User: The target is an acyl-CoA thioesterase from Eubacteriales.

Target sequence: MNPYLHKVQYYETDQMGFVHHANYLRWFEEARLDFLEQIGLPYPMMEEKGYLSPVLSASCRYKQAARFGETVEILAVLLEFGNVRFRYGYEVRDSQSGVLHATGETTHCFIGRDGRVLALRHKDPALFAALRAAVEPTSTGSPDAYS

Starting binder: EDLDDFPFEYIEVEYTLDFDENGNPRLTMKFRFEPNEDYDPEEAEEEQAEIIAVMEEQADEFLDLFLNQ

Modelled complex:
Amino acid sequence: MNPYLHKVQYYETDQMGFVHHANYLRWFEEARLDFLEQIGLPYPMMEEKGYLSPVLSASCRYKQAARFGETVEILAVLLEFGNVRFRYGYEVRDSQSGVLHATGETTHCFIGRDGRVLALRHKDPALFAALRAAVEPTSTGSPDAYS
Amino acid sequence: EDLDDFPFEYIEVEYTLDFDENGNPRLTMKFRFEPNEDYDPEEAEEEQAEIIAVMEEQADEFLDLFLNQ
Repeated sequence: MNPYLHKVQYYETDQMGFVHHANYLRWFEEARLDFLEQIGLPYPMMEEKGYLSPVLSASCRYKQAARFGETVEILAVLLEFGNVRFRYGYEVRDSQSGVLHATGETTHCFIGRDGRVLALRHKDPALFAALRAAVEPTSTGSPDAYS
Repeated sequence: EDLDDFPFEYIEVEYTLDFDENGNPRLTMKFRFEPNEDYDPEEAEEEQAEIIAVMEEQADEFLDLFLNQ
């Protein structure tokens, strides 16, 4: 998996040139979308099928601030994919220096257009299996331990 | 605040979407401040309050990120 590259724009920064904290969550979203494209499961394809994936929660550890003019690398990985919920992890690094600017996680579920939680394992077994296979290899237990 | 005097190794924020008694969406933010080598309790306390205030002013912007995904 390749990191998502983003060049910090002026409008993302304060008068001191430091990135506003909310933009890190925007970068997580962009990296998440890029991750899905890289594994051949682009999010627009899921939306076309009626599968929506809201963010249920997020966390971010803000370390050294990124600045206007820097290029950052955002690595998104799928940490867990359970029956109801799934979780991404993120790292934001300066592309030139390697400085770690931030880390984070987001938690998600799938819902239909009616707003109800989807059991993707039953609704679309092929998509479920493909997402499950994209989980970052770990020594954690079964997916049921997450949900 | 000036990066040279920053007393924290990192600031961790947990964002949770919730709904108030009237059904309006609300973002809850929980802060954790991890001290670094330059930690001074009195200075850190003031810095924490400033950071929290700034991020709470941005709360609507964070909420939009959750609702528009």

Model: All structures and outcomes here are predictions, with no affinity measurements behind them.

User: What do L3H, Y15L and M55F do to the starting binder?

Model: Together they are predicted to stabilize the complex, so this mutant becomes the reference for further mutations. On the binder's first strand, L15 keeps the packing on target L25 and backbone pairing with A58, but loses tyrosine's packing on A58 and hydrogen bond to target Y62. Helix residue F55 stays against target H21 and trades Y62 for A22, while loop position 3 remains unengaged. The pose also shifts, so no single mutation can take the credit.

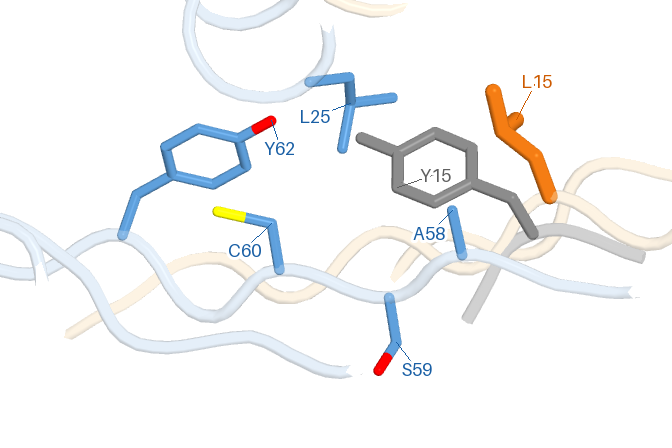
Y15L beside target L25, A58 and Y62, with the old side chain gray, the new one orange and the target blue. Here and below, any dashes link polar atoms that lie close in one sampled model; a bond that most other predictions lack is treated as absent in the text.

User: What about E12W, F62M and F66W?

Model: The predicted effect is negative, and the reference stays. W12 gives up the salt bridge to target R61 and rests on S59. In the helix, M62 only grazes target A22, L25 and R26, where phenylalanine packs, and W66 keeps its packing but loses the backbone hydrogen bond to target V55. Any of these losses could contribute.

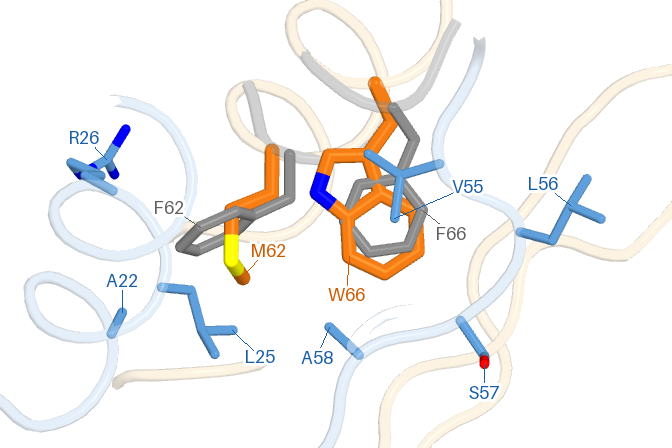
F66W and F62M with target A22, L25, R26 and V55 through A58.

User: And Y10E, T16M and F66K?

Model: They are predicted to destabilize the complex. E10 gains a salt bridge to target R61, and M16 stays as peripheral as threonine. K66, however, loses phenylalanine's hold on target V55, S57 and A58. A charge probably suits that largely nonpolar patch poorly.

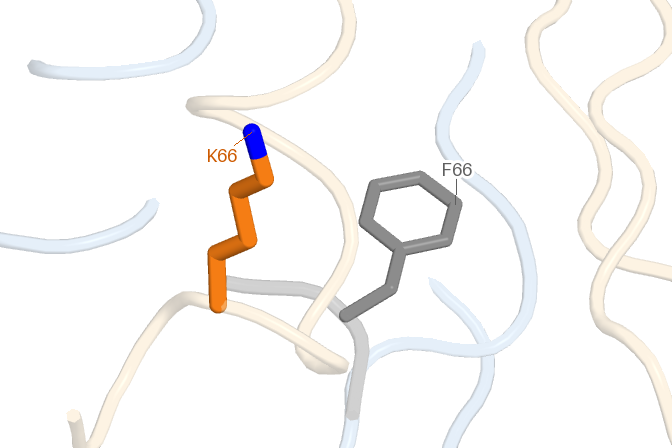
F66K, with the old binder overlaid on the new pose.

User: How does D5F fare?

Model: Its predicted effect is neutral, so it is not kept. Neither side chain makes lasting contact with the target from this loop position.

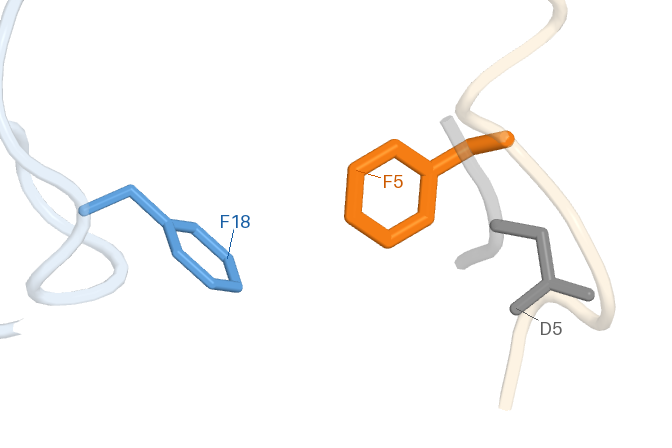
D5F with target F18.

User: What happens with L17M and F62Y?

Model: This pair has a negative predicted effect. Strand residue M17 keeps its backbone pairing with target L56 but loses the packing there. The binder's new tyrosine hydrogen-bonds to the backbone of target A22 and stops resting on R26. The lost packing may outweigh the added bond.

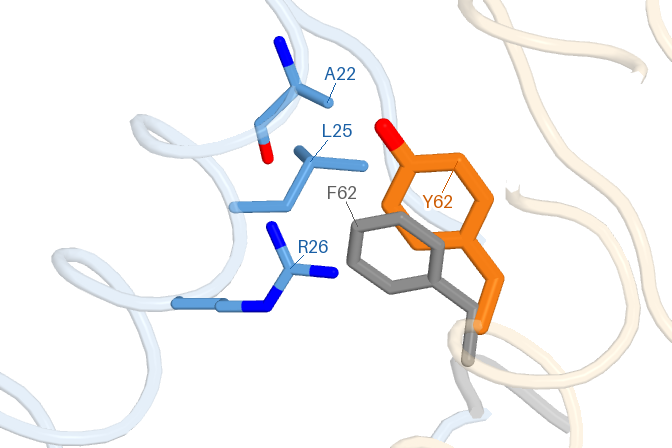
F62Y with target A22, L25 and R26.

User: How about V13Q, E14M and Q69M?

Model: The mutant is predicted to destabilize the complex. Q13 adds a hydrogen bond to target Y62, but M14 and the terminal M69 merely brush target S59 and E29, their predecessors' respective partners. The pose shifts, and binder I11, L15 and L17 lose packing, suggesting a less well seated strand.

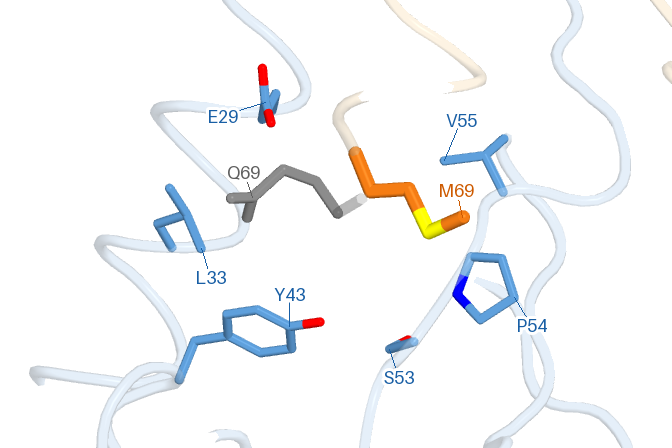
Q69M with target E29, Y43, S53 and V55.

User: What does E14L do?

Model: Predicted stability is essentially unchanged, and the reference keeps E14. Leucine lies against target S59 as glutamate does, so that contact seems not to need a charge.

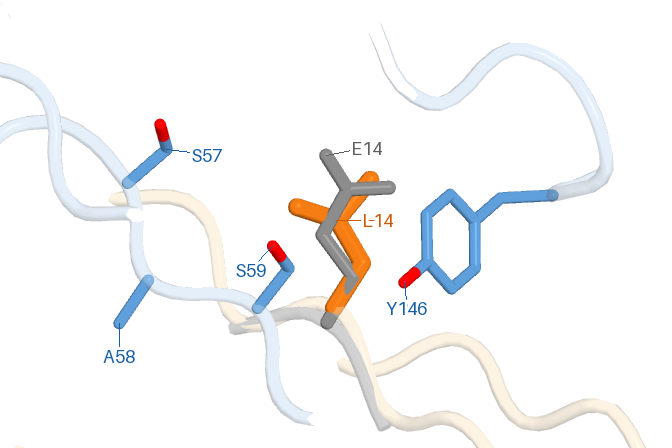
E14L with target S57, A58 and S59.

User: And F6E?

Model: The predicted effect is positive, making this the new reference. Loop residue F6 only skims target H21, and E6 has no steady partner in this model, so the contacts do not explain the gain.

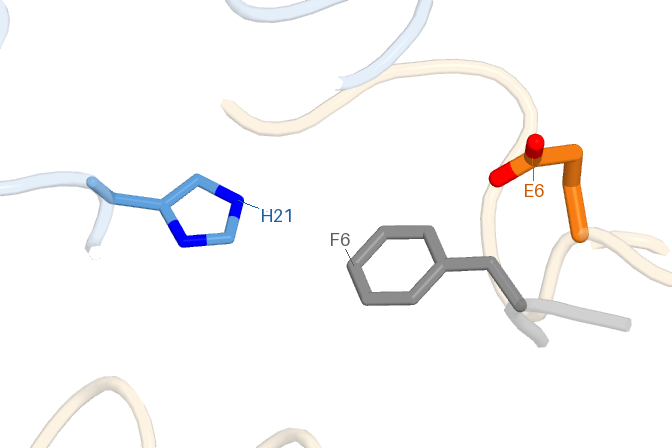
F6E with target H21.

User: What comes of E12D with V54S?

Model: They are predicted to stabilize the complex, and both join the reference. The shorter D12 preserves the packing and salt bridge with target R61. On the helix, S54 drops valine's faint contact with target H20 and A22. Neither change clearly accounts for the improvement.

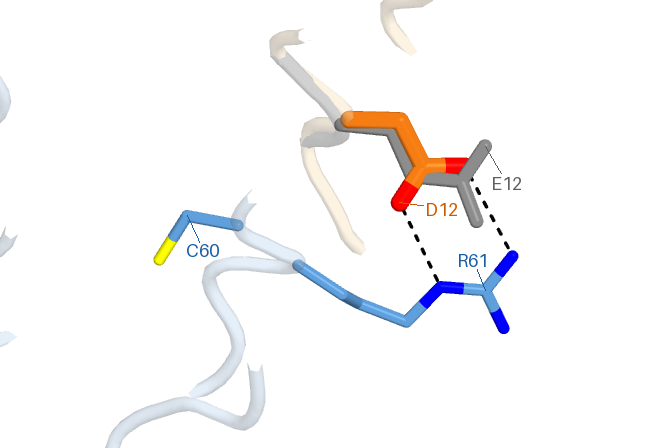
E12D with target C60 and R61.

User: What about I11V, E14L and F66M?

Model: Their predicted effect is negative. V11 keeps its backbone pairing with target Y62 but loses isoleucine's packing on H21 and Y62. M66 holds target V55 and S57 but not A58, while L14 still meets target S59. Reduced nonpolar contact is a plausible cause.

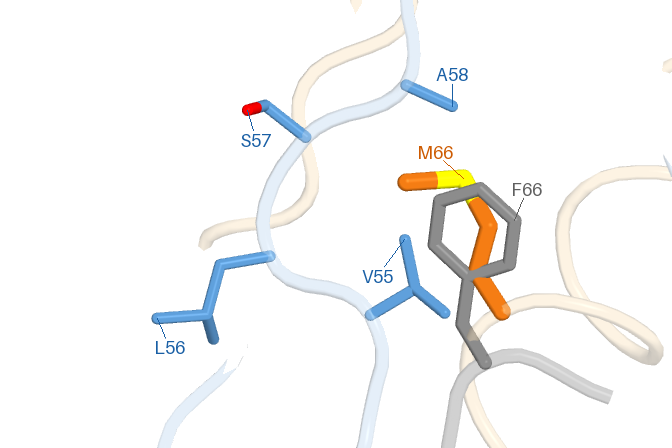
F66M with target V55 through A58.

User: And just I11V and F66M?

Model: These too are predicted to destabilize the complex, so the decline does not require E14L. Here V11 does pack on target Y62, but still misses H21, and M66 again misses target A58. Either mutation, or both, could be responsible.

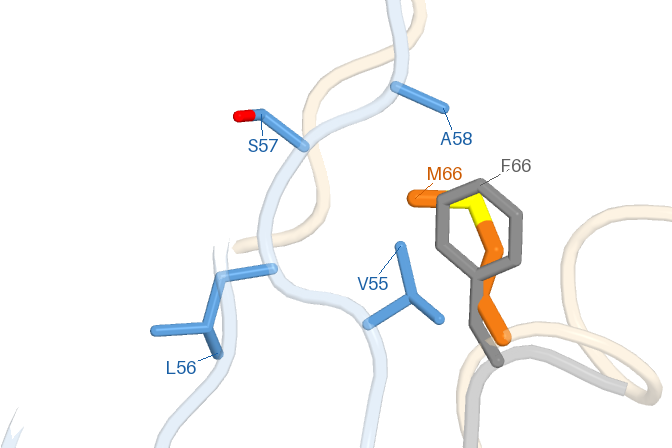
F66M beside target V55, S57 and A58.

User: How does E14L alone compare with the current reference?

Model: The predicted effect is again neutral, and E14 stays. Packing on target S59 persists with either side chain.

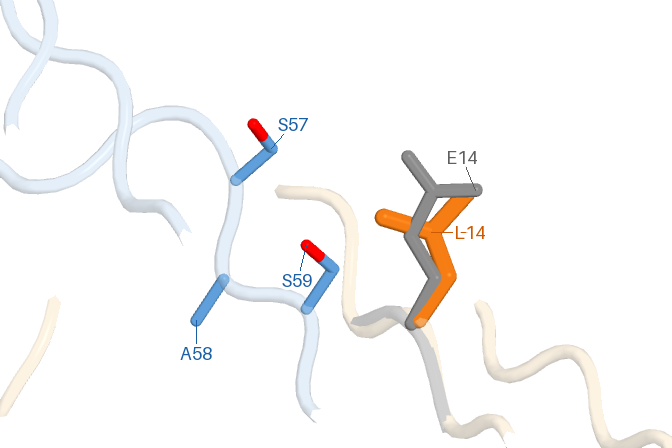
E14L beside target S57, A58 and S59.

User: What do Y10D, V13F and E61W do?

Model: They are predicted to destabilize the complex strongly. D10 exchanges packing on target R61 for a salt bridge to K63, and F13 adds contact with target L25 and C60. Helix residue W61 lies against target R26 but cannot form glutamate's salt bridge. That lost charge pair, or crowding by F13, may outweigh the gains.

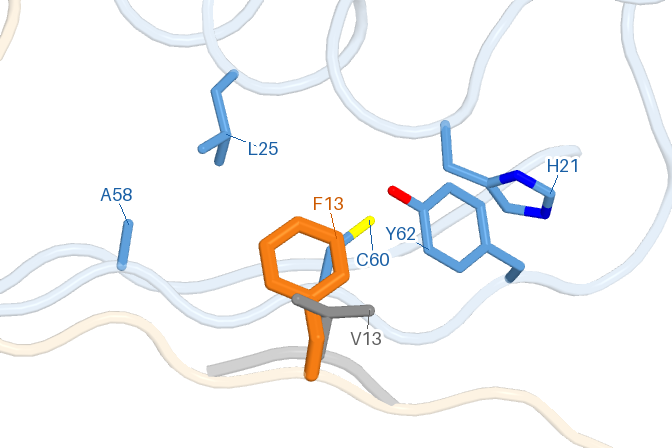
V13F with target L25, C60 and Y62.

User: How about Y10V, F66E and Q69K?

Model: The predicted effect is large and negative. V10 still touches target R61, but E66 abandons target V55, S57 and A58. K69 loses the hydrogen bonds that Q69 makes in this reference to target E29 and, through its backbone, Y43 and S53. The binder's C-terminal end appears to lose its anchoring.

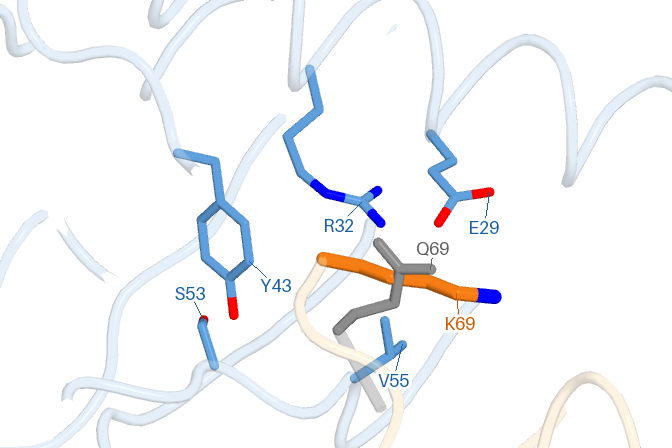
Q69K with target E29, R32, Y43 and S53.

User: And F55H, Q58A and F66M?

Model: This mutant is predicted to destabilize the complex greatly. H55 keeps target H21 and hydrogen-bonds to Y62, but leaves A22. Binder A58 cannot make glutamine's hydrogen bond to target R26, and M66 loses packing on target A58. Together these may loosen the helix along the interface.

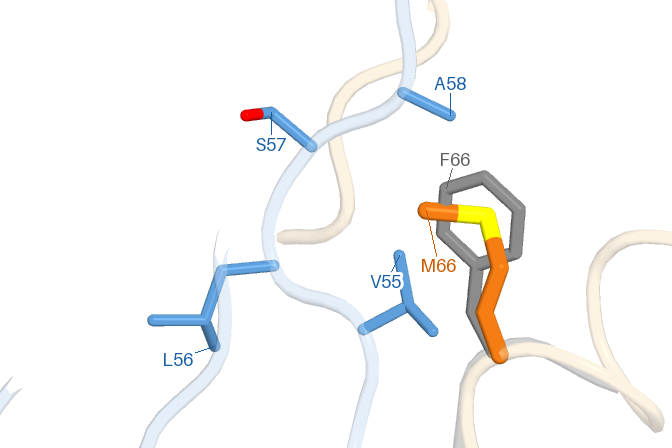
F66M with target V55, L56, S57 and A58.

User: What happens with E6Y, F62Y and F66I?

Model: A strongly negative effect is predicted. Y6 lacks the hydrogen bond to the target A65 backbone that E6 makes in the current reference. Binder Y62 retains only target L25, losing A22 and R26, and I66 retains only packing on target V55. Thinner helix packing probably contributes.

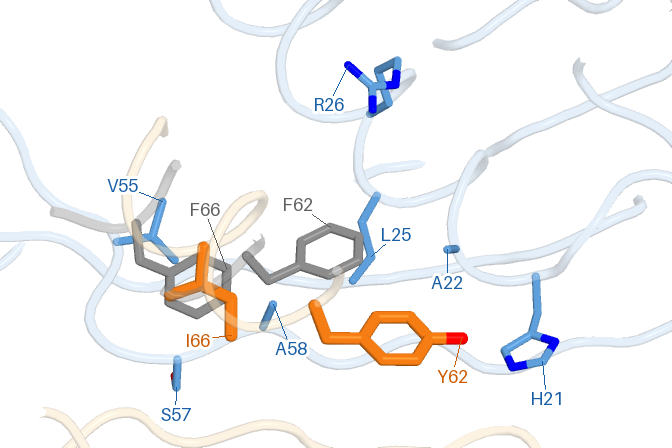
F62Y and F66I with target A22, L25, R26, V55 and A58.

User: Which design is best overall, and what does this target want from a binder?

Model: The best carries L3H, F6E, E12D, Y15L, V54S and M55F, which together are predicted to stabilize the complex greatly relative to the start.

Its sequence: EDHDDEPFEYIDVELTLDFDENGNPRLTMKFRFEPNEDYDPEEAEEEQAEIIASFEEQADEFLDLFLNQ

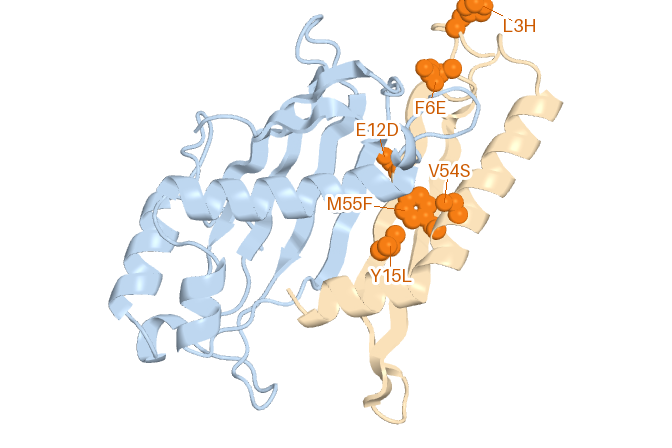
The final complex, with the target pale blue, the binder pale orange and side chains that differ from the start as orange spheres.

The predictions favor a binder strand whose I11, V13, L15 and L17 pair by their backbones with target Y62, C60, A58 and L56, while supplying aliphatic packing. An acidic residue at binder position 12 complements target R61, and position 14 accepts glutamate or leucine.

On the helix, they favor phenylalanines: F55 on target H21 and A22, F62 on target A22, L25 and R26, and F66 on target V55, S57 and A58. Polar partners complete the modelled interface, with binder Q58 and E61 engaging target R26, and Q69 engaging target E29. In the binder's loop, position 6 does better with glutamate than phenylalanine.

The predictions argue against replacing binder F62 or F66, particularly putting a charge at 66, and against removing the polar partners of target R26 and E29. These cautions come from combined mutations, so the cost of each one alone remains uncertain.